# Reading a Glutamate-Rich Surface: A Nanobody Against a Universal Stress Protein

One arginine stands out in this target's binding site: it is the only basic residue in a patch dominated by glutamate, alanine and proline. The target belongs to the universal stress protein family of Actinomycetes, and the chain used here may be one domain of it. The binder is a nanobody, a single antibody domain that makes contact through three loops (CDR1 to CDR3) and part of its framework.

Target sequence: MPTPALPDLLTDALVVAVDDSKPAREALRFARQLAAGLGRPLAVVSVWNYVNSPQPAGSKDTAPSEAAWQAEAEGRLAALLAEEAPEPDDEEPAEQPVGQEPVELQPVVLHGNTTPVLLEVSRRAAHLVIGSRGRGGFAGMLLGSTSDSMVRHAACPVTVVRTPATVGSTG

Starting nanobody: QVQLVESGGGLVQAEGSLRLSCLVSGDIKNLIAMGWYRQAPGKQREFVARIINGGPIEYADSVRGRFTISKDNSKKTLYLQMGSLQPEDTAVYYCRLYGSRTYWGQGTQVTVSS

Predicted structure:
């Protein structure tokens, strides 16, 4: 079956793929720094499916519509982005340009299996940033199944952001 | 073009109440959250409360139970109801809309006297 067409904004985009994990949050923070340094917008992609994603609230006697699933996923991405919003600096607001952010964010919520969808995104994007899944178990960093697939098969440059070791996490 | 105008600030005695309003003009692209921040002189701007689009309402621990954030979409207005005000709540209060870009209002002064 052909997948639905991807949004045009992903063409030649700087993309970060996120879920609600710590590695994804680190990847998002890195991608914001990269986007800021390049002076480019950042497309923030999350992927949902009927199997692994939270079901929309309020469904009673019928299966939720795809639109309801999409809206739930959009809310989860908004929550992630709000939690990860850059802290305002300590300068007065009048010194910042009104209505501007160093990085323009473009949230994108896609439906499908994560790895196939992200491979499809990689055929359109200029650069894909993802988190790693491994925190260790041996000396090297282990890649999760999605990041391993992207390293092996993505059609665009891929940056895998490693989660830093937990040093100094308590004051 | 998006513009935010705060109002409702002023001088109030400790234990008093104020309601701040933020009138939004224009359309926000890809709205993520709308909320309130505050800044006392010489201090960093700090989070107070926000409404996540399609998600929960969140409060800073220092205001939880005393402040209530709400919105009226028909009036394009964000509110902050502030109760049990204390001198440490004295600050300039800013509304913020976070979407594809971030927008800030010019701020409204709240002063709580003992």
């Amino acid at each position: 079956m052909p997948t639905p067409a991807l949004p045009d904004l992903l063409t030649d985009a700087l993309v970060v793929a996120v879920d609600d994990s710590k590695p994804a949050r680190e990847a998002l923070r890195f991608a914001r720094q990269l986007a800021a340094g390049l002076g480019r917008p950042l497309a923030v992609v999350s992927v949902w499916n009927y199997v692994n994603s939270p079901q929309p609230a309020g469904s009673k006697d019928t299966a939720p519509s795809e639109a309801a699933w999409q809206a739930e996923a959009e809310g989860r991405l908004a929550a992630l982005l709000a939690e990860e919003a850059p802290e305002p600096d300590d300068e007065e607001p009048a010194e910042q340009p009104v209505g501007q952010e160093p990085v323009e964010l473009q949230p994108v919520v896609l439906h499908g299996n994560t790895t196939p969808v992200l491979l499809e995104v990689s055929r359109r994007a200029a650069h894909l940033v993802i988190g790693s899944r491994g925190r260790g178990g041996f000396a090297g960093m282990l890649l999760g199944s999605t990041s391993d697939s992207m390293v092996r098969h993505a059609a665009c440059p891929v940056t895998v952001v490693r989660t830093p070791a937990t040093v100094g996490s308590t004051g | 073009q998006v513009q935010l105008v705060e109002s409702g600030g002023g001088l109030v005695q400790a234990e008093g109440s104020l309601r701040l309003s933020c009138l939004v003009s224009g359309d926000i692209k890809n709205l993520i959250a709308m909320g309130w921040y505050r800044q006392a002189p010489g201090k960093q701007r700090e989070f107070v409360a926000r409404i996540i689009n399609g998600g929960p309402i969140e409060y800073a621990d220092s205001v939880r139970g005393r402040f209530t954030i709400s919105k009226d979409n028909s009036k394009k207005t964000l509110y902050l109801q502030m109760g049990s005000l204390q001198p440490e709540d004295t600050a300039v209060y800013y509304c913020r809309l976070y979407g594809s870009r971030t927008y800030w209002g010019q701020g409204t002064q709240v002063t709580v006297s003992s």

Residues are numbered sequentially along each chain, not by an antibody scheme. Every structure comes from a prediction model, and every ranking from that model's scoring of the interface; nothing here is measured.

The arginine is target R32. In the starting design, Y98 in the nanobody's CDR3 hydrogen-bonds to it and packs on target A82, A85 and L105. Further along CDR3, S100 sits against target E104 and L105, R101 forms a salt bridge with E104, and T102 hydrogen-bonds to E101. I32 in CDR1 and I52 in CDR2 cover the target's helical alanines, while framework residues Y37, R45 and W104 pack on target P88. Each candidate below makes one edit to the baseline, the best design so far.

## S100K

S100K, in CDR3, ranks far lower than the baseline, which stays unchanged. S100 packs on target E104 and bonds to L105 twice, once backbone to backbone and once from its side chain to the L105 backbone. With K100 the model finds no placement it trusts, so there are no new contacts to compare. A likely reason is size: lysine is much longer than serine, and its attraction to E104 does not make up for that.

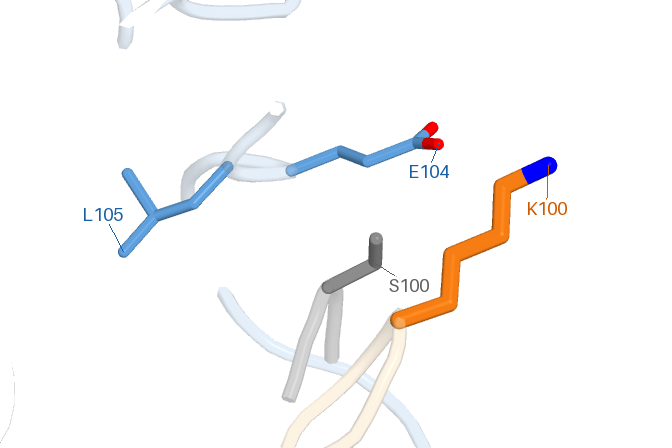
Close-up of S100K laid onto the earlier design's pose, with the old side chain in gray, the new one in orange and target residues E104 and L105 in blue. Only one of the repeated predictions is pictured each time, with dashes for its possible hydrogen bonds; the text counts only contacts that most of the models share.

## G54R

The edit G54R, in CDR2, ranks higher, and it is carried forward. G54 has no side chain and only grazes target G75. R54 packs on target A71 and E74 and forms a salt bridge with E74. The probable gain is a long, positively charged side chain placed beside an acidic residue.

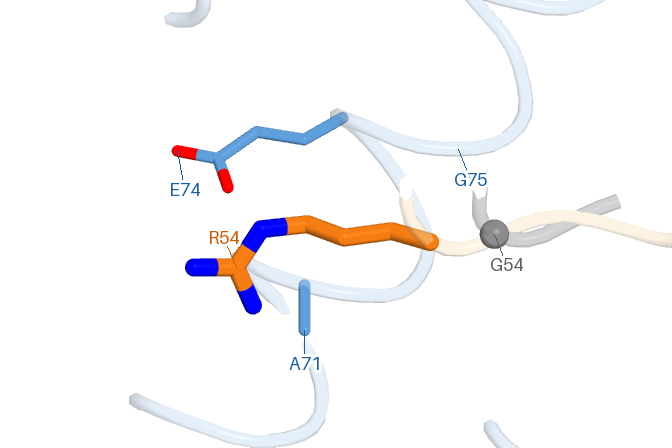
Close-up of G54R with target residues A71, E74 and G75.

## S100P

Back in CDR3, S100P ranks far lower than the baseline, so serine remains. The contacts at stake are the same: packing on target E104 and two hydrogen bonds to L105. Again the model reaches no dependable pose. Proline, like lysine, lacks serine's small hydroxyl group, and that shared loss may be part of the problem.

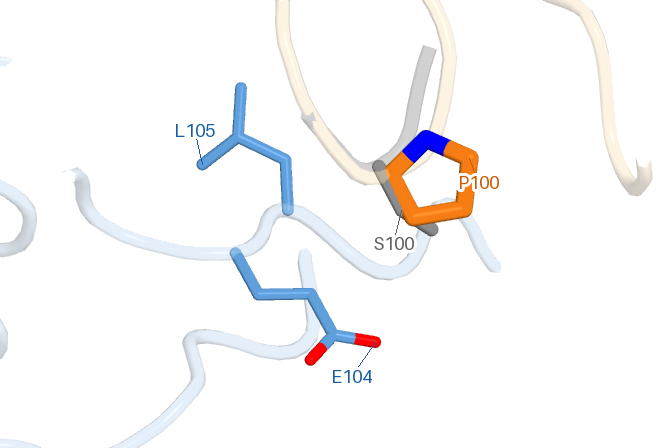
Close-up of S100P with target residues E104 and L105.

## R54M

With R54M in CDR2, the candidate ranks level with the baseline, and R54 is kept. M54 still packs on target A71 and E74 but gives up the salt bridge with E74. The prediction therefore does not show that the charge pair is decisive. Contact along a long side chain may account for much of what this position offers.

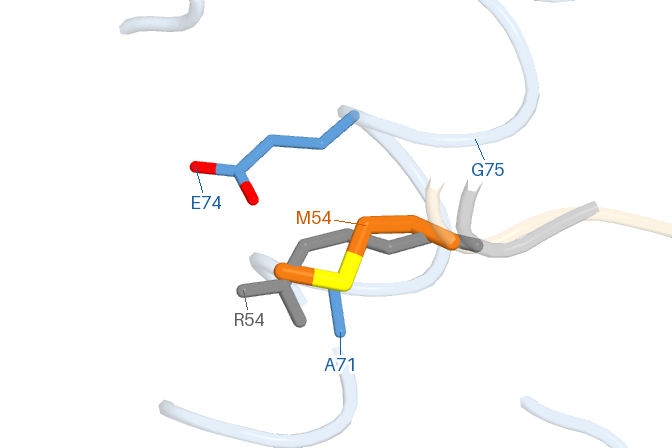
Close-up of R54M with target residues A71, E74 and G75.

## R50L

R50L, also in CDR2, ranks far lower, and the baseline stands. R50 makes only light contact with target A82 and E83, yet the model has no trustworthy pose for L50. Leucine removes a positive charge near the acidic E83, which may matter more than the slight contact suggests.

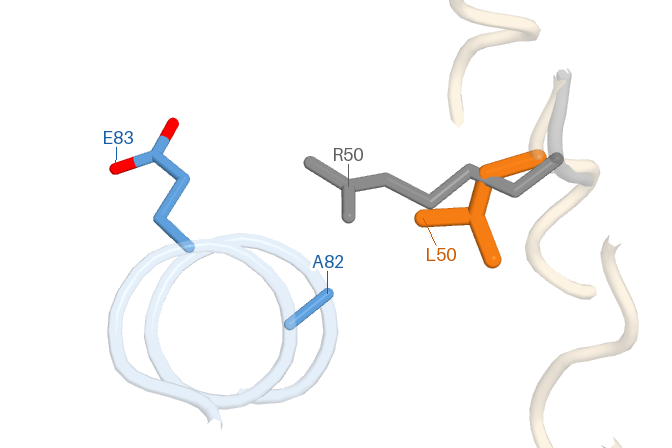
Close-up of R50L laid onto the earlier design's pose, with target residues A82 and E83.

## Y98M

In CDR3, Y98M ranks higher than the baseline and becomes part of it. Y98 hydrogen-bonds to target R32 and packs on L81, A82, A85 and L105. M98 loses the bond to R32 and the packing on L105, but keeps L81, A82 and A85. Methionine is nonpolar, which probably suits this greasy patch of leucine and alanine. The bond to the site's one arginine looks dispensable in the model.

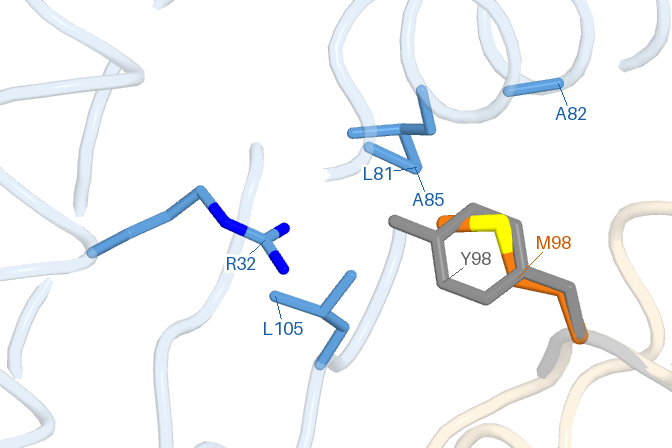
Close-up of Y98M with target residues R32, L81, A82, A85 and L105.

## Y103G

The candidate with Y103G, near the end of CDR3, ranks far lower, and Y103 stays. This tyrosine only brushes target G99, and with G103 the model no longer settles on a confident arrangement. So small a contact does not explain so large a drop. Losing the whole aromatic side chain may disturb the CDR3 loop itself, though the contacts cannot confirm it.

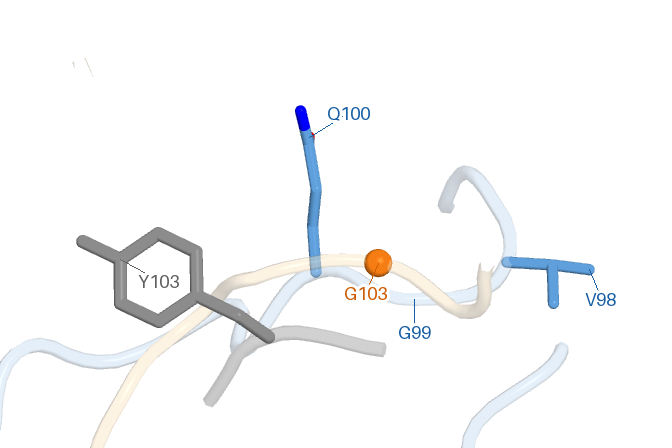
Close-up of Y103G laid onto the earlier design's pose, with target residues V98, G99 and Q100.

## N30K

N30K, in CDR1, ranks far lower than the baseline, which does not change. N30 packs on target P107; K30 leaves the model without a reliable pose. Lysine is longer than asparagine and brings a charge to a spot where the contact is an uncharged proline, a plausible source of trouble.

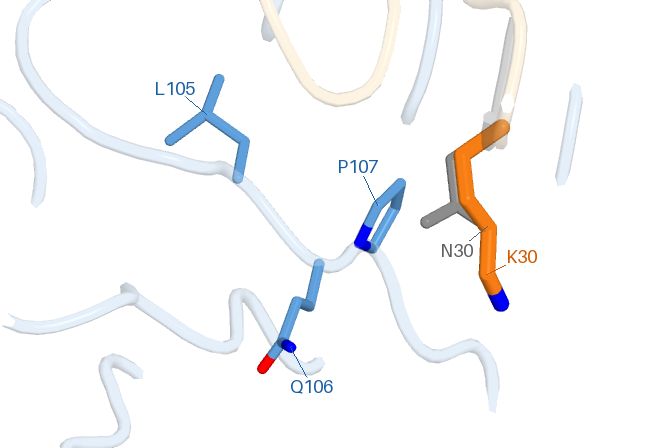
Close-up of N30K laid onto the earlier design's pose, with target residues L105, Q106 and P107.

## N53G

N53G, in CDR2, makes a candidate that ranks far lower, so N53 is retained. The asparagine lightly touches target G75 and A78, and G53 keeps only a faint touch on A78. Elsewhere, the binder's Q44 gains packing on target D90, while its R54 loses packing on E74. Removing the side chain may loosen this part of CDR2 and unsettle the neighboring R54.

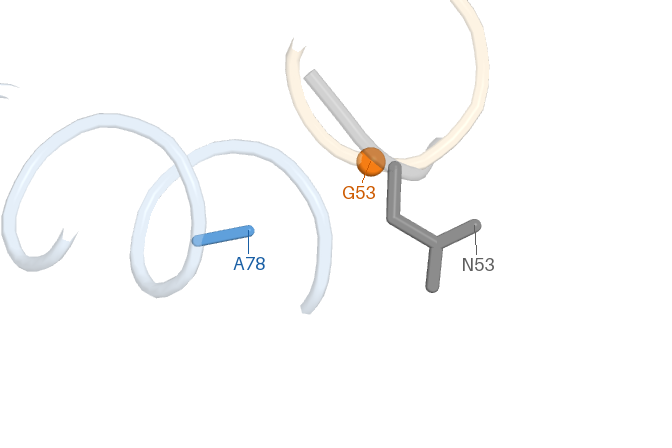
Close-up of N53G with target residue A78.

## R50Y

At CDR2 position 50, R50Y ranks far lower, and the baseline keeps its arginine. In the current baseline R50 packs on target A82. Y50, like L50, yields no pose the model trusts. Tyrosine is large but uncharged, so both failed replacements fit the idea that a positive charge helps near target E83.

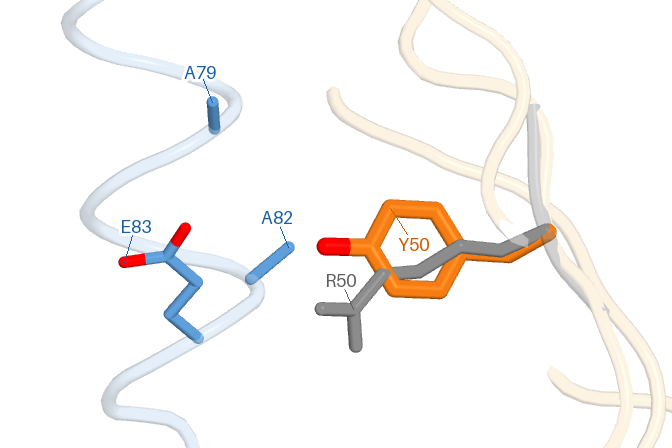
Close-up of R50Y laid onto the earlier design's pose, with target residues A79, A82 and E83.

## N53Y

N53Y, in CDR2, ranks higher and joins the baseline. N53 lightly touches target G75 and A78; Y53 keeps both touches and adds a light one to E74. None of these is firm packing, so the contacts explain the gain only in part. The larger aromatic ring probably covers more of the helical surface.

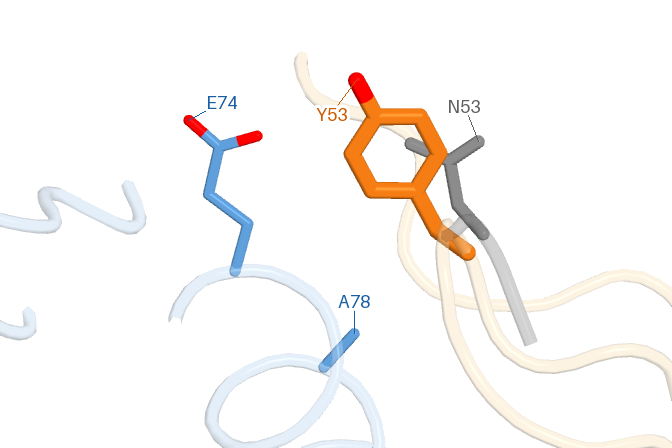
Close-up of N53Y with target residues E74 and A78.

## Y103E

Y103E, in CDR3, ranks far lower, and Y103 stays in the baseline. The tyrosine's slight touch on target Q100 disappears, and E103 finds no lasting contact of its own. Two interactions elsewhere go too: the salt bridge between the binder's K29 and target E104, and the packing of the binder's M98 on target L81. A new negative charge is probably unwelcome here, since target E101 and E104 are also acidic.

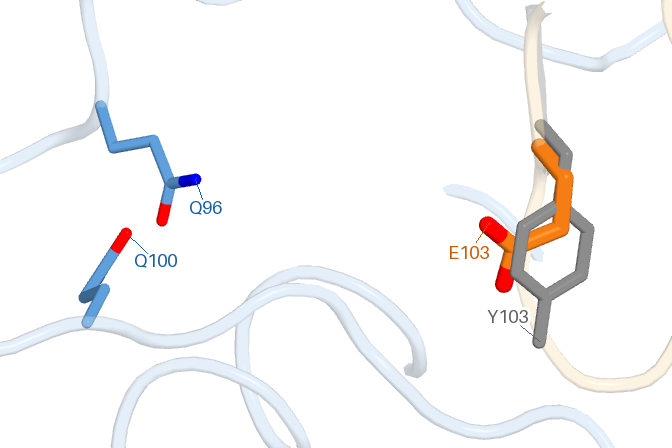
Close-up of Y103E with target residues Q96 and Q100.

## R54I

R54I, in CDR2, ranks far lower, leaving R54 in place. The arginine packs on target A71 and E74 and pairs with E74, whereas the I54 candidate has no dependable pose. Loss of charge alone is a weak explanation, because methionine also lacks it and ranked level, although in an earlier baseline. Isoleucine is shorter than either, but the starting glycine was smaller still, so the cause stays open.

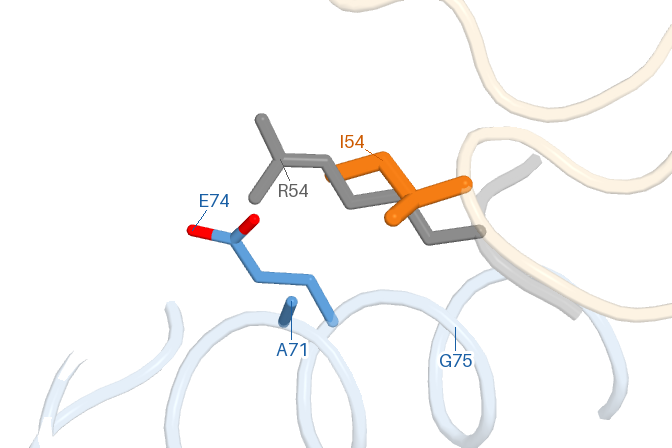
Close-up of R54I with target residues A71, E74 and G75.

## Y53V

With Y53V, in CDR2, the candidate ranks lower than the baseline, and Y53 remains. V53 still grazes target G75 and A78 but no longer reaches E74. The binder's I32 also loses its packing on target A82. Valine is smaller and not aromatic, so it probably covers less of the helix.

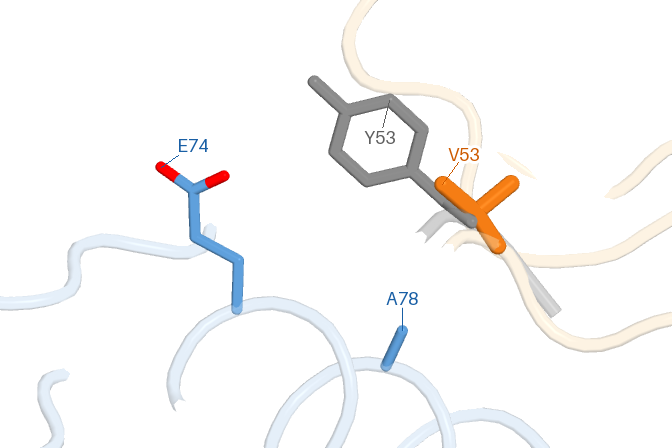
Close-up of Y53V with target residues E74 and A78.

## N30W

N30W, in CDR1, ranks lower, and the baseline keeps N30. Locally the edit looks generous: W30 packs on target L9, Q106 and P107, and its side chain hydrogen-bonds to the P107 backbone. The losses lie elsewhere. The binder's K29 drops its salt bridge with target E104, M98 its packing on L81, and S100 its side-chain bond to the L105 backbone. Tryptophan's bulk may shift the loops enough to cost more than it adds.

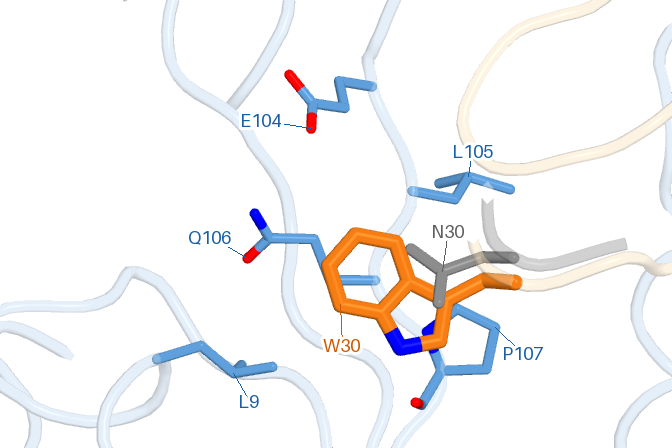
Close-up of N30W with target residues L9, E104, L105, Q106 and P107.

## Y53R

The CDR2 edit Y53R ranks far lower, so the tyrosine stays. Y53 lightly touches target E74, G75 and A78, and R53 leaves the model with no confident pose. An arginine near E74 might seem attractive, but the binder's R54 already pairs with that residue, and two adjacent positive charges may repel each other.

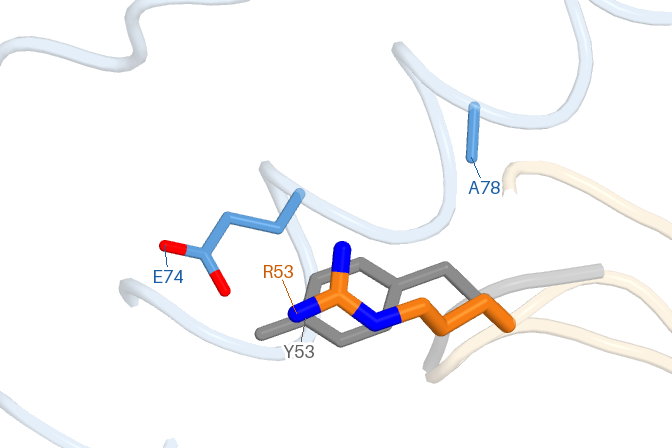
Close-up of Y53R with target residues E74 and A78.

## Y103L

Y103L, in CDR3, ranks lower than the baseline, which is unchanged. L103 loses the light touch on target Q100. As with E103, the binder's K29 no longer pairs with target E104 and M98 no longer packs on L81. The fall is smaller than for glutamate, in keeping with leucine being neutral, but its greasy side chain does not replace the aromatic one.

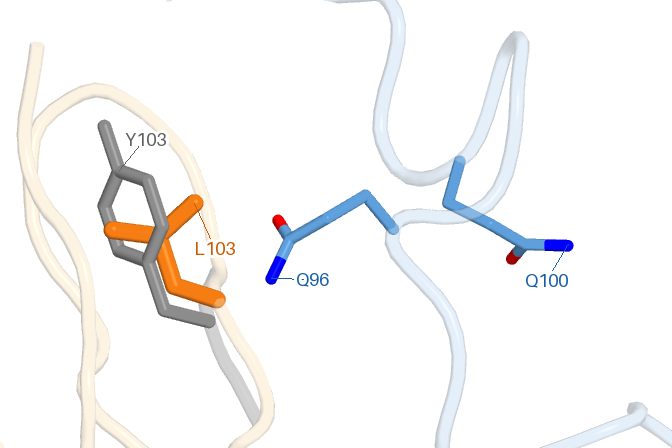
Close-up of Y103L with target residues Q96 and Q100.

## The best design

The overall best is the starting nanobody with G54R, Y98M and N53Y.

Final nanobody: QVQLVESGGGLVQAEGSLRLSCLVSGDIKNLIAMGWYRQAPGKQREFVARIIYRGPIEYADSVRGRFTISKDNSKKTLYLQMGSLQPEDTAVYYCRLMGSRTYWGQGTQVTVSS

It ranks far higher than the start, and its predicted interface is confident. The binder's R54 holds target E74, K29 pairs with E104, M98 packs on L81, A82 and A85, and S100 keeps both bonds to L105. Y37, R45 and W104 still pack on P88.

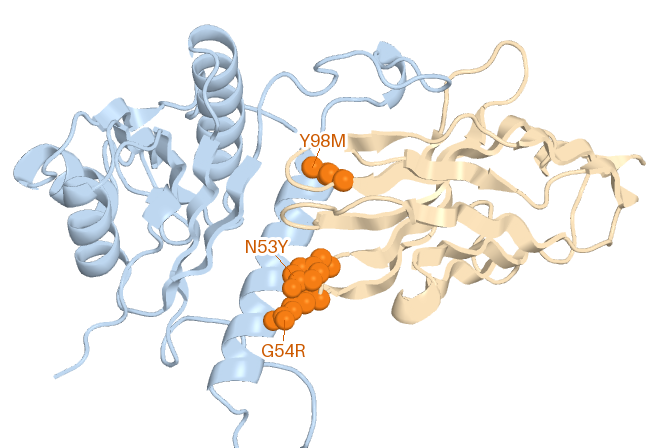
The whole final complex, with the target in pale blue, the binder in pale orange and the side chains that differ from the start as orange spheres.

## What this target wants from a binder

The predictions favor a nonpolar center with positive charge around it. Against target L81, A82 and A85, binder position 98 does better with flexible, greasy methionine than with tyrosine, even at the cost of the bond to target R32. I32 and I52 cover neighboring alanines, though neither was varied.

Near the target's glutamates, the predictions favor arginine at binder positions 50 and 54. At 50, both uncharged replacements fail badly. At 54, arginine improves on glycine and methionine matches it, so reach may matter as much as charge; isoleucine is best avoided, for reasons the contacts leave unclear.

Position 53 favors tyrosine over asparagine, valine, arginine or glycine, with glycine and arginine the riskiest. Position 100 favors a small serine beside target E104 and L105; lysine and proline both fail there. Position 30 favors a modest asparagine against target P107, since lysine and tryptophan both rank lower. Position 103 favors tyrosine despite its slight contact, with glycine and glutamate costing more than leucine.

The broader caution is to judge an edit by the whole predicted interface: tryptophan at position 30 gains contacts where it sits and still ranks lower.